The target was an archaeal 4Fe-4S domain-containing protein.

Target sequence: MAIAAKTAPKAKGEDSVEIAVVDNKDKDKVAKVMHEIGAITKDERWHRDAVNVEQADFILLLGIKRSDVLGANCGACGFPTCEKMLSARSKDTTFPGPFCAFKLIDLGIAAGSAAKTASILNLDNRIMFRVGVAAKQLNLINADYILGIPVSATEKNPFFDRTKELYEQHLDQS

Starting minibinder sequence: MSPSFREAAISLLALIRKFSKNDEQFEELLYLLRKVAKKAESADDEEAKKLLKDFVRELRKRFGKRFSDEEFKKAIENIQ

Predicted starting complex, target first:
Amino acid sequence: MAIAAKTAPKAKGEDSVEIAVVDNKDKDKVAKVMHEIGAITKDERWHRDAVNVEQADFILLLGIKRSDVLGANCGACGFPTCEKMLSARSKDTTFPGPFCAFKLIDLGIAAGSAAKTASILNLDNRIMFRVGVAAKQLNLINADYILGIPVSATEKNPFFDRTKELYEQHLDQS
Amino acid sequence: MSPSFREAAISLLALIRKFSKNDEQFEELLYLLRKVAKKAESADDEEAKKLLKDFVRELRKRFGKRFSDEEFKKAIENIQ
Repeated sequence: MAIAAKTAPKAKGEDSVEIAVVDNKDKDKVAKVMHEIGAITKDERWHRDAVNVEQADFILLLGIKRSDVLGANCGACGFPTCEKMLSARSKDTTFPGPFCAFKLIDLGIAAGSAAKTASILNLDNRIMFRVGVAAKQLNLINADYILGIPVSATEKNPFFDRTKELYEQHLDQS
Repeated sequence: MSPSFREAAISLLALIRKFSKNDEQFEELLYLLRKVAKKAESADDEEAKKLLKDFVRELRKRFGKRFSDEEFKKAIENIQ
């Protein structure tokens, strides 16, 4: 997953995507923060996503910083130059912007590459921005816009669960 | 509850996590923030903003020097 995110296609071949792996105690802290946000926003989607984090074996975090720019002054972010984009500030929101459009695209491609790699390895996963919001509050990755991919290997694999239970049941019928 | 209230509440959660001196103060302030959110469910937008601004003023009292005048002004401005 981390290698797949690092090798994903990026604008001008520049790799600005930060990556971190979170497990055990820090993973449980992520879920706790997500439940806290759900409670104060009255938005059940935070609790739903937090349960997925609680069930996961680990989380892959991917992010970019506001300072990460292509430097091309291309205007794709909606500002006429990268300097103008960097000097602008949004209100404090989920992920305070603005961000370079191509760096956000790079982040999306890296996240998709990582998720596809997990799926090829038969690992249940889902890309979640709410995980990234909680991770930002916990300072788990040096980034300003963060996506999280909780990953589970065993709980949703029907072949491991079904095969073992079915096989054991038949052995007892003698 | 409005989208702007939800965004402001998430930002205030980050603030209490950053500036609380220990877990006990954090949990107390989280409890207070949850009470503010509950009151805001039945409030109009102006009353909800007032509830959040009053909470920020309470944070200023509790954090003291750890919560600069610049941070206070920024937090109040975010509730617009």

Every structure and binding outcome described here was predicted computationally, and none was measured.

## Mutant 1

Binder Arg6, hydrogen-bonded to the backbone of target Thr41, was changed to Gln, and Glu7, hydrogen-bonded to target Thr94, to His. The pair was evaluated for its effect on binding, and the prediction was neutral. Gln6 preserved the backbone bond, suggesting that charge was dispensable there, while His7 lay against target Thr93 instead. The starting design remained the parent.

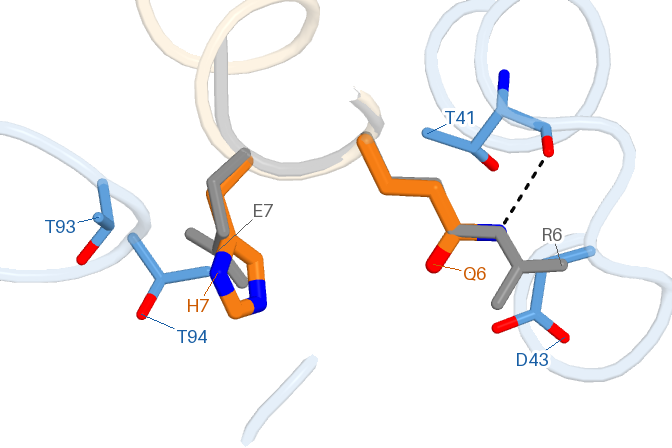
Arg6 to Gln and Glu7 to His near target Thr41, Thr93 and Thr94, with old side chains gray, new ones orange and target residues blue. Each close-up shows one of several predicted models, with close polar atoms joined by dashes; the description keeps to bonds found in a majority of the models.

## Mutant 2

On binder helix 2, Leu30, which touched target Glu36, became Phe, and Glu41, salt-bridged to target Lys42, became Met. With both mutations, the complex was predicted to be more stable. Phe30 reached target Ile40 as well as Glu36, and Met41 rested against Lys42. Added nonpolar burial may have outweighed the lost salt bridge. This mutant became the parent.

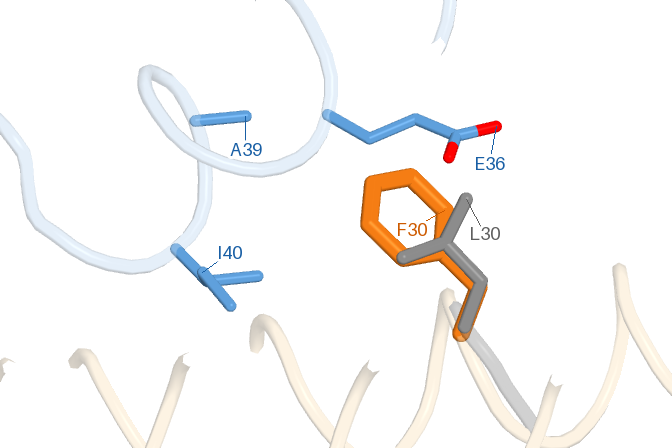
Leu30 to Phe beside target Glu36, Ala39 and Ile40.

## Mutant 3

Binder Arg34, which grazed target Ala39 and Ile40, became Phe, and Asn78, hydrogen-bonded to the backbone of target Asp92, became Leu. According to the prediction, this mutant bound far worse than the parent. It could not be docked reliably. Leucine's side chain cannot hydrogen-bond, but either mutation could have been responsible.

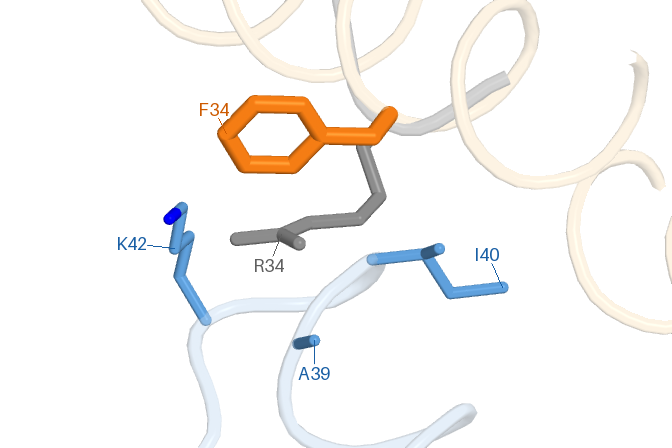
Arg34 to Phe, overlaid on the parent's pose, near target Ala39, Ile40 and Lys42.

## Mutant 4

Arg17 to Tyr was combined with the reversion Phe30 to Leu. On helix 1, Arg17 had touched target Val33, formed a salt bridge with Glu36 and hydrogen-bonded to Gln137; Phe30 had covered target Glu36 and Ile40. These interface mutations strongly disfavored predicted binding. No dependable pose emerged. Since the starting design had accommodated Leu30, losing arginine's charge and reach was the likelier cause.

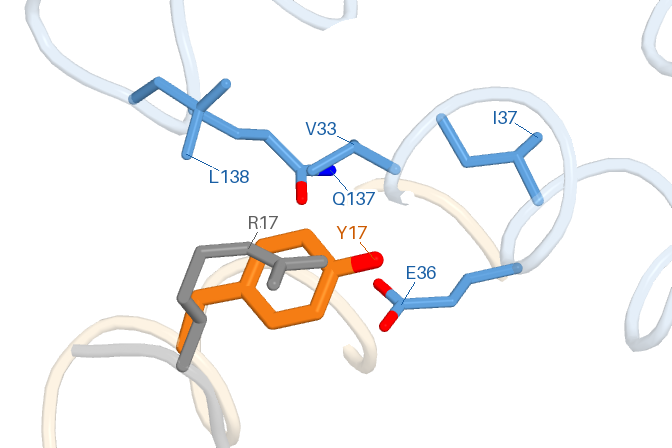
Arg17 to Tyr, overlaid on the parent's pose, near target Val33, Glu36 and Gln137.

## Mutant 5

Binder Arg17, the partner of target Glu36 and Gln137, became Leu, and Arg34, lightly touching target Ala39 and Ile40, became Tyr. When both were made, predicted recognition of the target deteriorated sharply. The binding mode was again uncertain. Leucine could supply neither of Arg17's polar interactions, although Tyr34 may also have contributed.

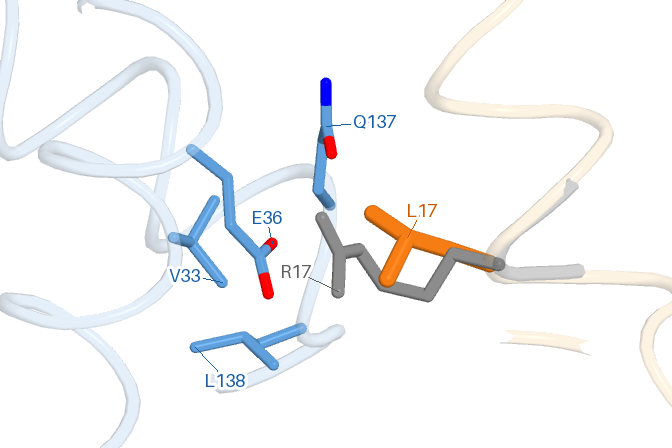
Arg17 to Leu, overlaid on the parent's pose, near target Val33, Glu36 and Gln137.

## Mutant 6

Ser4 to Glu and Ala8 to Asn altered helix 1 positions that had no consistent target contact. Set against the parent, the mutant showed superior predicted binding. Glu4 lay against target Asp92 despite their like charges, and Asn8 brushed it. Binder Met1 gained contact with target Thr41, while Asn78 lost its packing against Asp92. These shifts did not clearly explain the gain. The mutant became the parent.

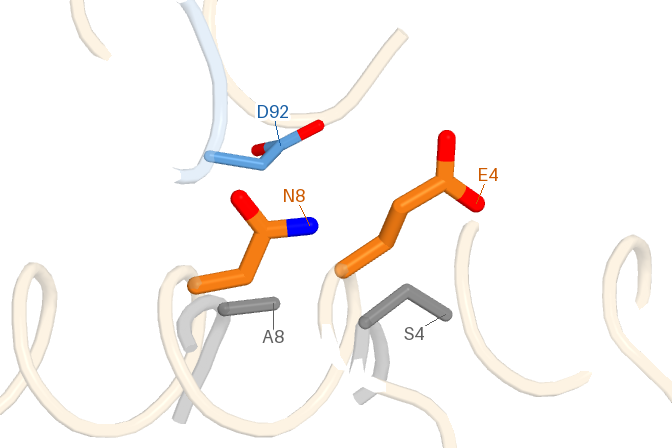
Ser4 to Glu and Ala8 to Asn beside target Asp92.

## Mutant 7

Binder Arg6, resting on target Thr41, became Thr, and Glu7, against target Asp92 and Thr93, became Lys. The effect on binding was evaluated, and the prediction was unfavorable. Thr6 still touched Thr41, but Lys7 retained only Asp92, without a salt bridge. Reduced coverage of this loop, or threonine's modest helix propensity, may have been the cost.

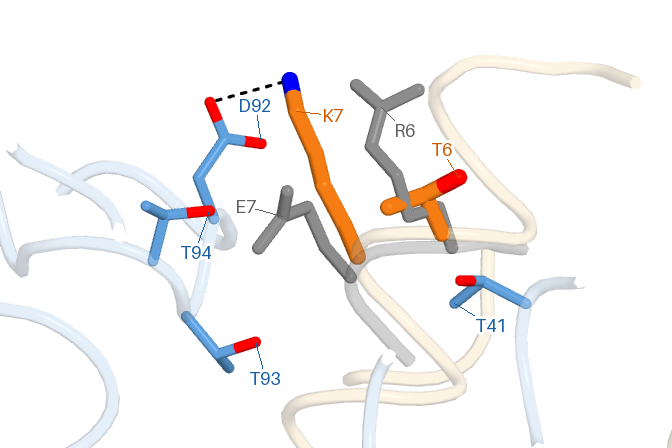
Arg6 to Thr and Glu7 to Lys near target Thr41, Asp92, Thr93 and Thr94.

## Mutant 8

Ser11 to Asn, Lys38 to Asp and Lys74 to Arg replaced binder residues without persistent target contacts. Once the binder acquired them, the modelled complex was more stable. Asp38 formed a salt bridge with target Lys42, while Asn11 and Arg74 made no lasting contact. Binder Met1 regained target Lys42, and Arg6 and Glu7 recovered their bonds to the backbones of target Thr41 and Thr94. The charge reversal was the most plausible cause, though it was not tested alone. All three mutations were carried forward.

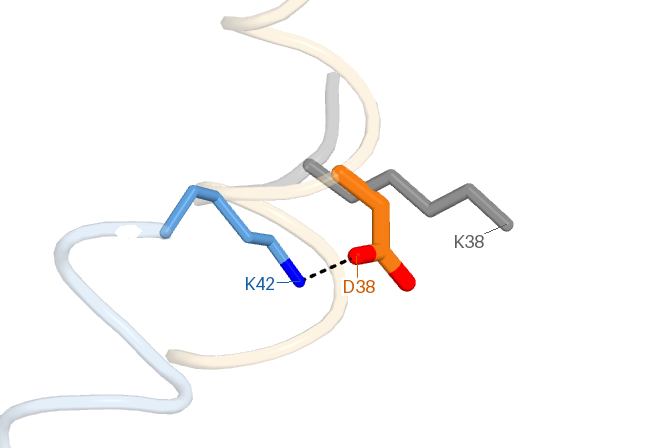
Lys38 to Asp beside target Lys42.

## Mutant 9

Binder Arg34, now against target Ala39, became Val, alongside Lys61 to Arg and Glu71 to Asp at noncontacting positions on helices 3 and 4. The prediction had this mutant binding far worse than the parent. No trustworthy pose was obtained. Valine and aspartate both suit helices poorly, so a weakened fold was one possible reason.

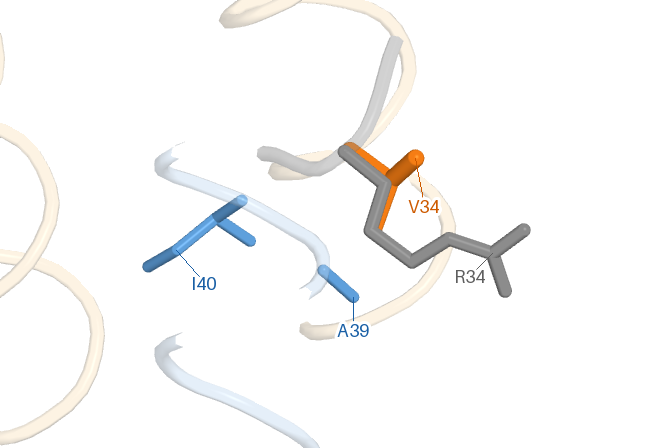
Arg34 to Val near target Ala39 and Ile40.

## Mutant 10

Binder Phe5, which skimmed target Ile40, became Leu, and the noncontacting Glu77 became Lys. Together they disfavored predicted binding. Neither new residue engaged the target, binder Met1 left target Thr41 and Lys42, and Arg6 lost its backbone bond to Thr41. The larger Phe5 may have helped seat the binder's N-terminus.

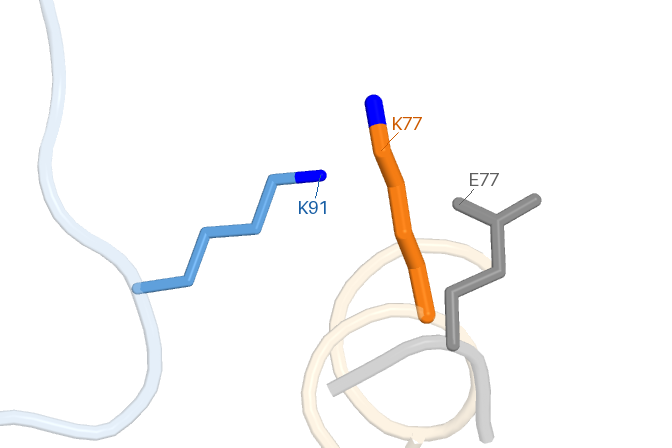
Glu77 to Lys near target Lys91.

## Mutant 11

Leu13 to Val and Phe26 to His were combined with Asn78 to Glu. Leu13 had nestled among target Glu36, Ile37, Ile40 and Gln137, Phe26 had touched Glu36, and Asn78 had brushed Lys91 and Asp92. With these mutations, recognition was predicted to deteriorate. Val13 and His26 hardly reached their partners, and Glu78 had none. Binder Arg34 gained target Ile40, but Met1 lost Lys42 and Arg6 lost Thr41. The smaller side chains probably left the interface underfilled.

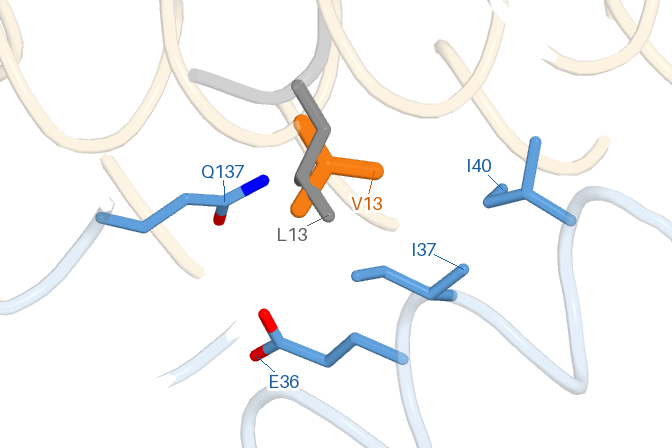
Leu13 to Val among target Glu36, Ile37, Ile40 and Gln137.

## Mutant 12

Binder Arg34, against target Ala39, again became Val, this time with Gln80 to Asn at the noncontacting C-terminus. Compared with the parent, predicted binding was inferior. Val34 only grazed target Ile40 and Lys42. Asn80 made a backbone hydrogen bond with target Lys91, but Met1 lost Lys42, and Arg6 and Glu7 lost their bonds to the target backbone. Because a pose survived, Val34 alone probably did not account for mutant 9.

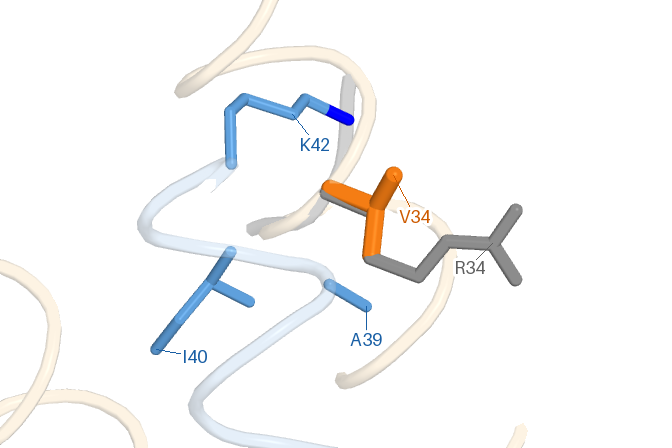
Arg34 to Val near target Ala39, Ile40 and Lys42.

## Mutant 13

Binder Ala9 and Ala37, both against target Ile40, became Leu and Gly, respectively. The pair's effect on binding was computed to be strongly unfavorable. Leu9 still touched Ile40, Gly37 did not, and the same Met1, Arg6 and Glu7 interactions disappeared as in mutant 12. Leucine may have crowded a close fit, while glycine removed a methyl group and may have loosened helix 2.

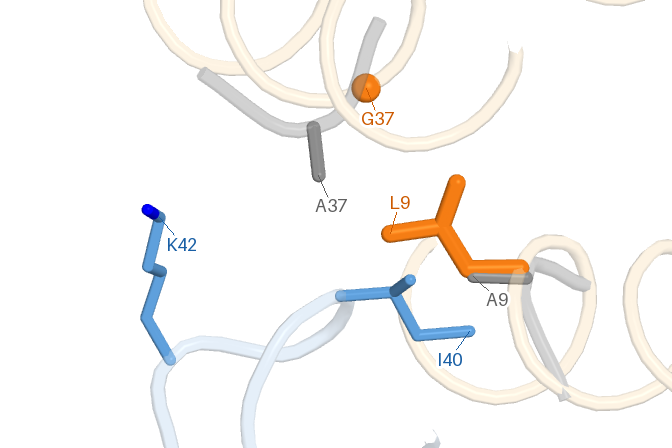
Ala9 to Leu and Ala37 to Gly near target Ile40 and Lys42.

## Mutant 14

Binder Glu7, which touched target Asp92 and Thr93 and hydrogen-bonded to Thr94, became His, and Met41, against target Lys42, became Asp. The resulting complex was predicted to be about as stable as before. His7 kept the packing and bonded to the Asp92 backbone instead, apparently compensating. Asp41 still touched Lys42, suggesting that methionine was not essential. The parent was retained.

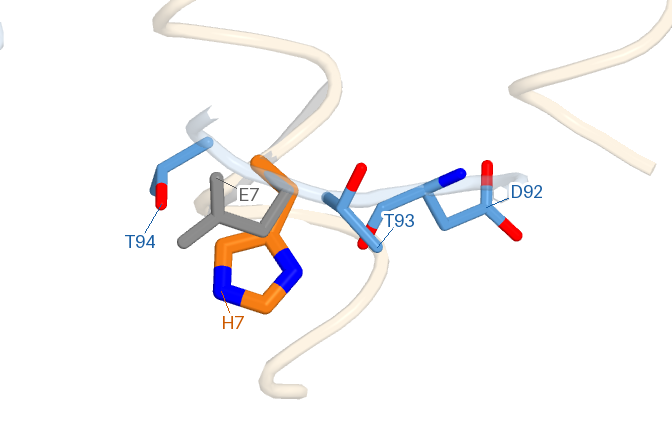
Glu7 to His beside target Asp92, Thr93 and Thr94.

## Mutant 15

Binder Ile10, which lay against target Ile37 and Thr41 and made a backbone hydrogen bond with Gln137, became Tyr; Arg34, on target Ala39, became Leu. According to the prediction, this mutant bound much worse than the parent. Tyr10 kept Ile37 and reached target Thr94, but lost Thr41 and Gln137, and Glu7 lost its hold on the Asp92 to Thr94 loop. Leu34 touched Ala39 and Ile40. The bulky ring probably displaced helix 1, though Leu34 could not be excluded.

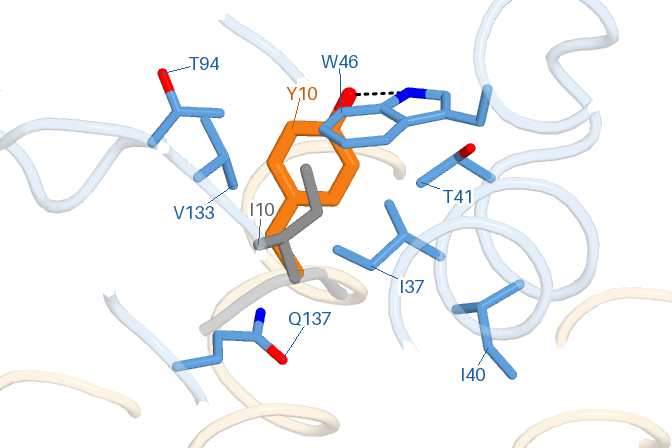
Ile10 to Tyr among target Ile37, Thr41, Thr94 and Gln137.

## Mutant 16

Binder Asn8, which brushed target Asp92, became Val, and the noncontacting Gln80 became Ile. These mutations had a neutral influence on predicted binding. Val8 made no stable contact and Ile80 just reached target Lys91, consistent with both positions being peripheral. The parent was retained.

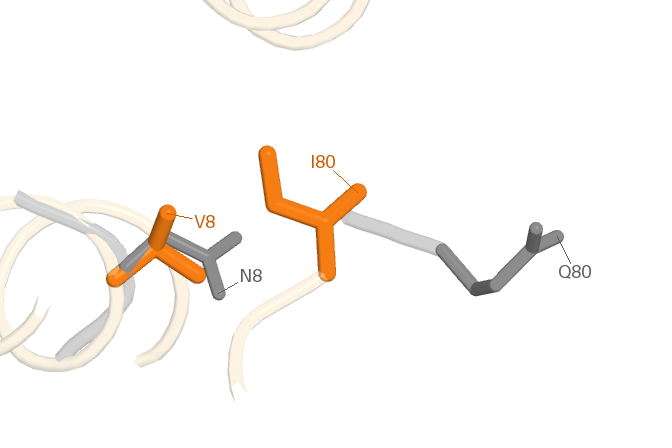
Asn8 to Val and Gln80 to Ile, with the parent overlaid on the new pose and no target residue close enough to draw.

## Final design and target preferences

The best design was mutant 8, which had a confidently modelled interface and far better predicted binding than the start. It carried Ser4 to Glu, Ala8 to Asn, Ser11 to Asn, Leu30 to Phe, Lys38 to Asp, Glu41 to Met and Lys74 to Arg.

Final sequence: MSPEFRENAINLLALIRKFSKNDEQFEELFYLLRKVADKAMSADDEEAKKLLKDFVRELRKRFGKRFSDEEFKRAIENIQ

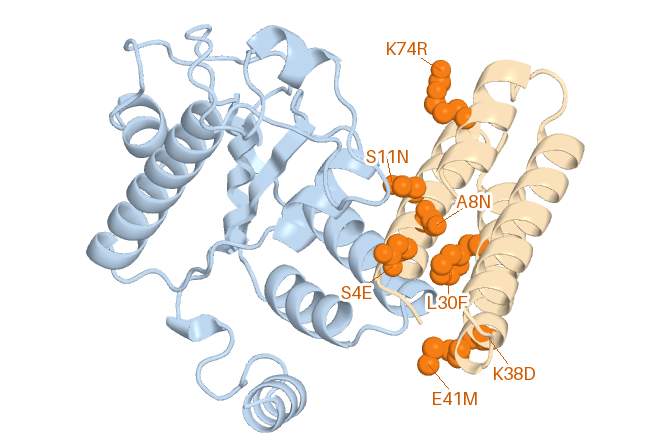
The final complex, with the target pale blue, the binder pale orange and side chains that differ from the start as orange spheres.

Because mutations were always combined, individual preferences remained inferences. The predictions favored close nonpolar packing around target Ile37 and Ile40: aliphatic Ile10, Leu13 and Leu33, aromatic Phe30, and small Ala9 and Ala37 on the binder, with Phe26 against target Glu36. Around this core, they favored complementary charges, with Arg17 engaging target Glu36 and Gln137, and Asp38 pairing with target Lys42. They also favored hydrogen-bonding side chains at binder position 6 (Arg or Gln) for target Thr41 and position 7 (Glu or His) for the Asp92 to Thr94 loop. Binder positions 8, 41 and 80 appeared permissive.

The predictions disfavored mutants that enlarged Ala9 or Ile10, shrank Phe5, Leu13, Phe26 or Ala37, paired Thr6 with Lys7, or removed Arg17's charge. Every mutant with an aliphatic or aromatic replacement for Arg34 also fared worse, so the predictions favored keeping that arginine despite its light contact with the target.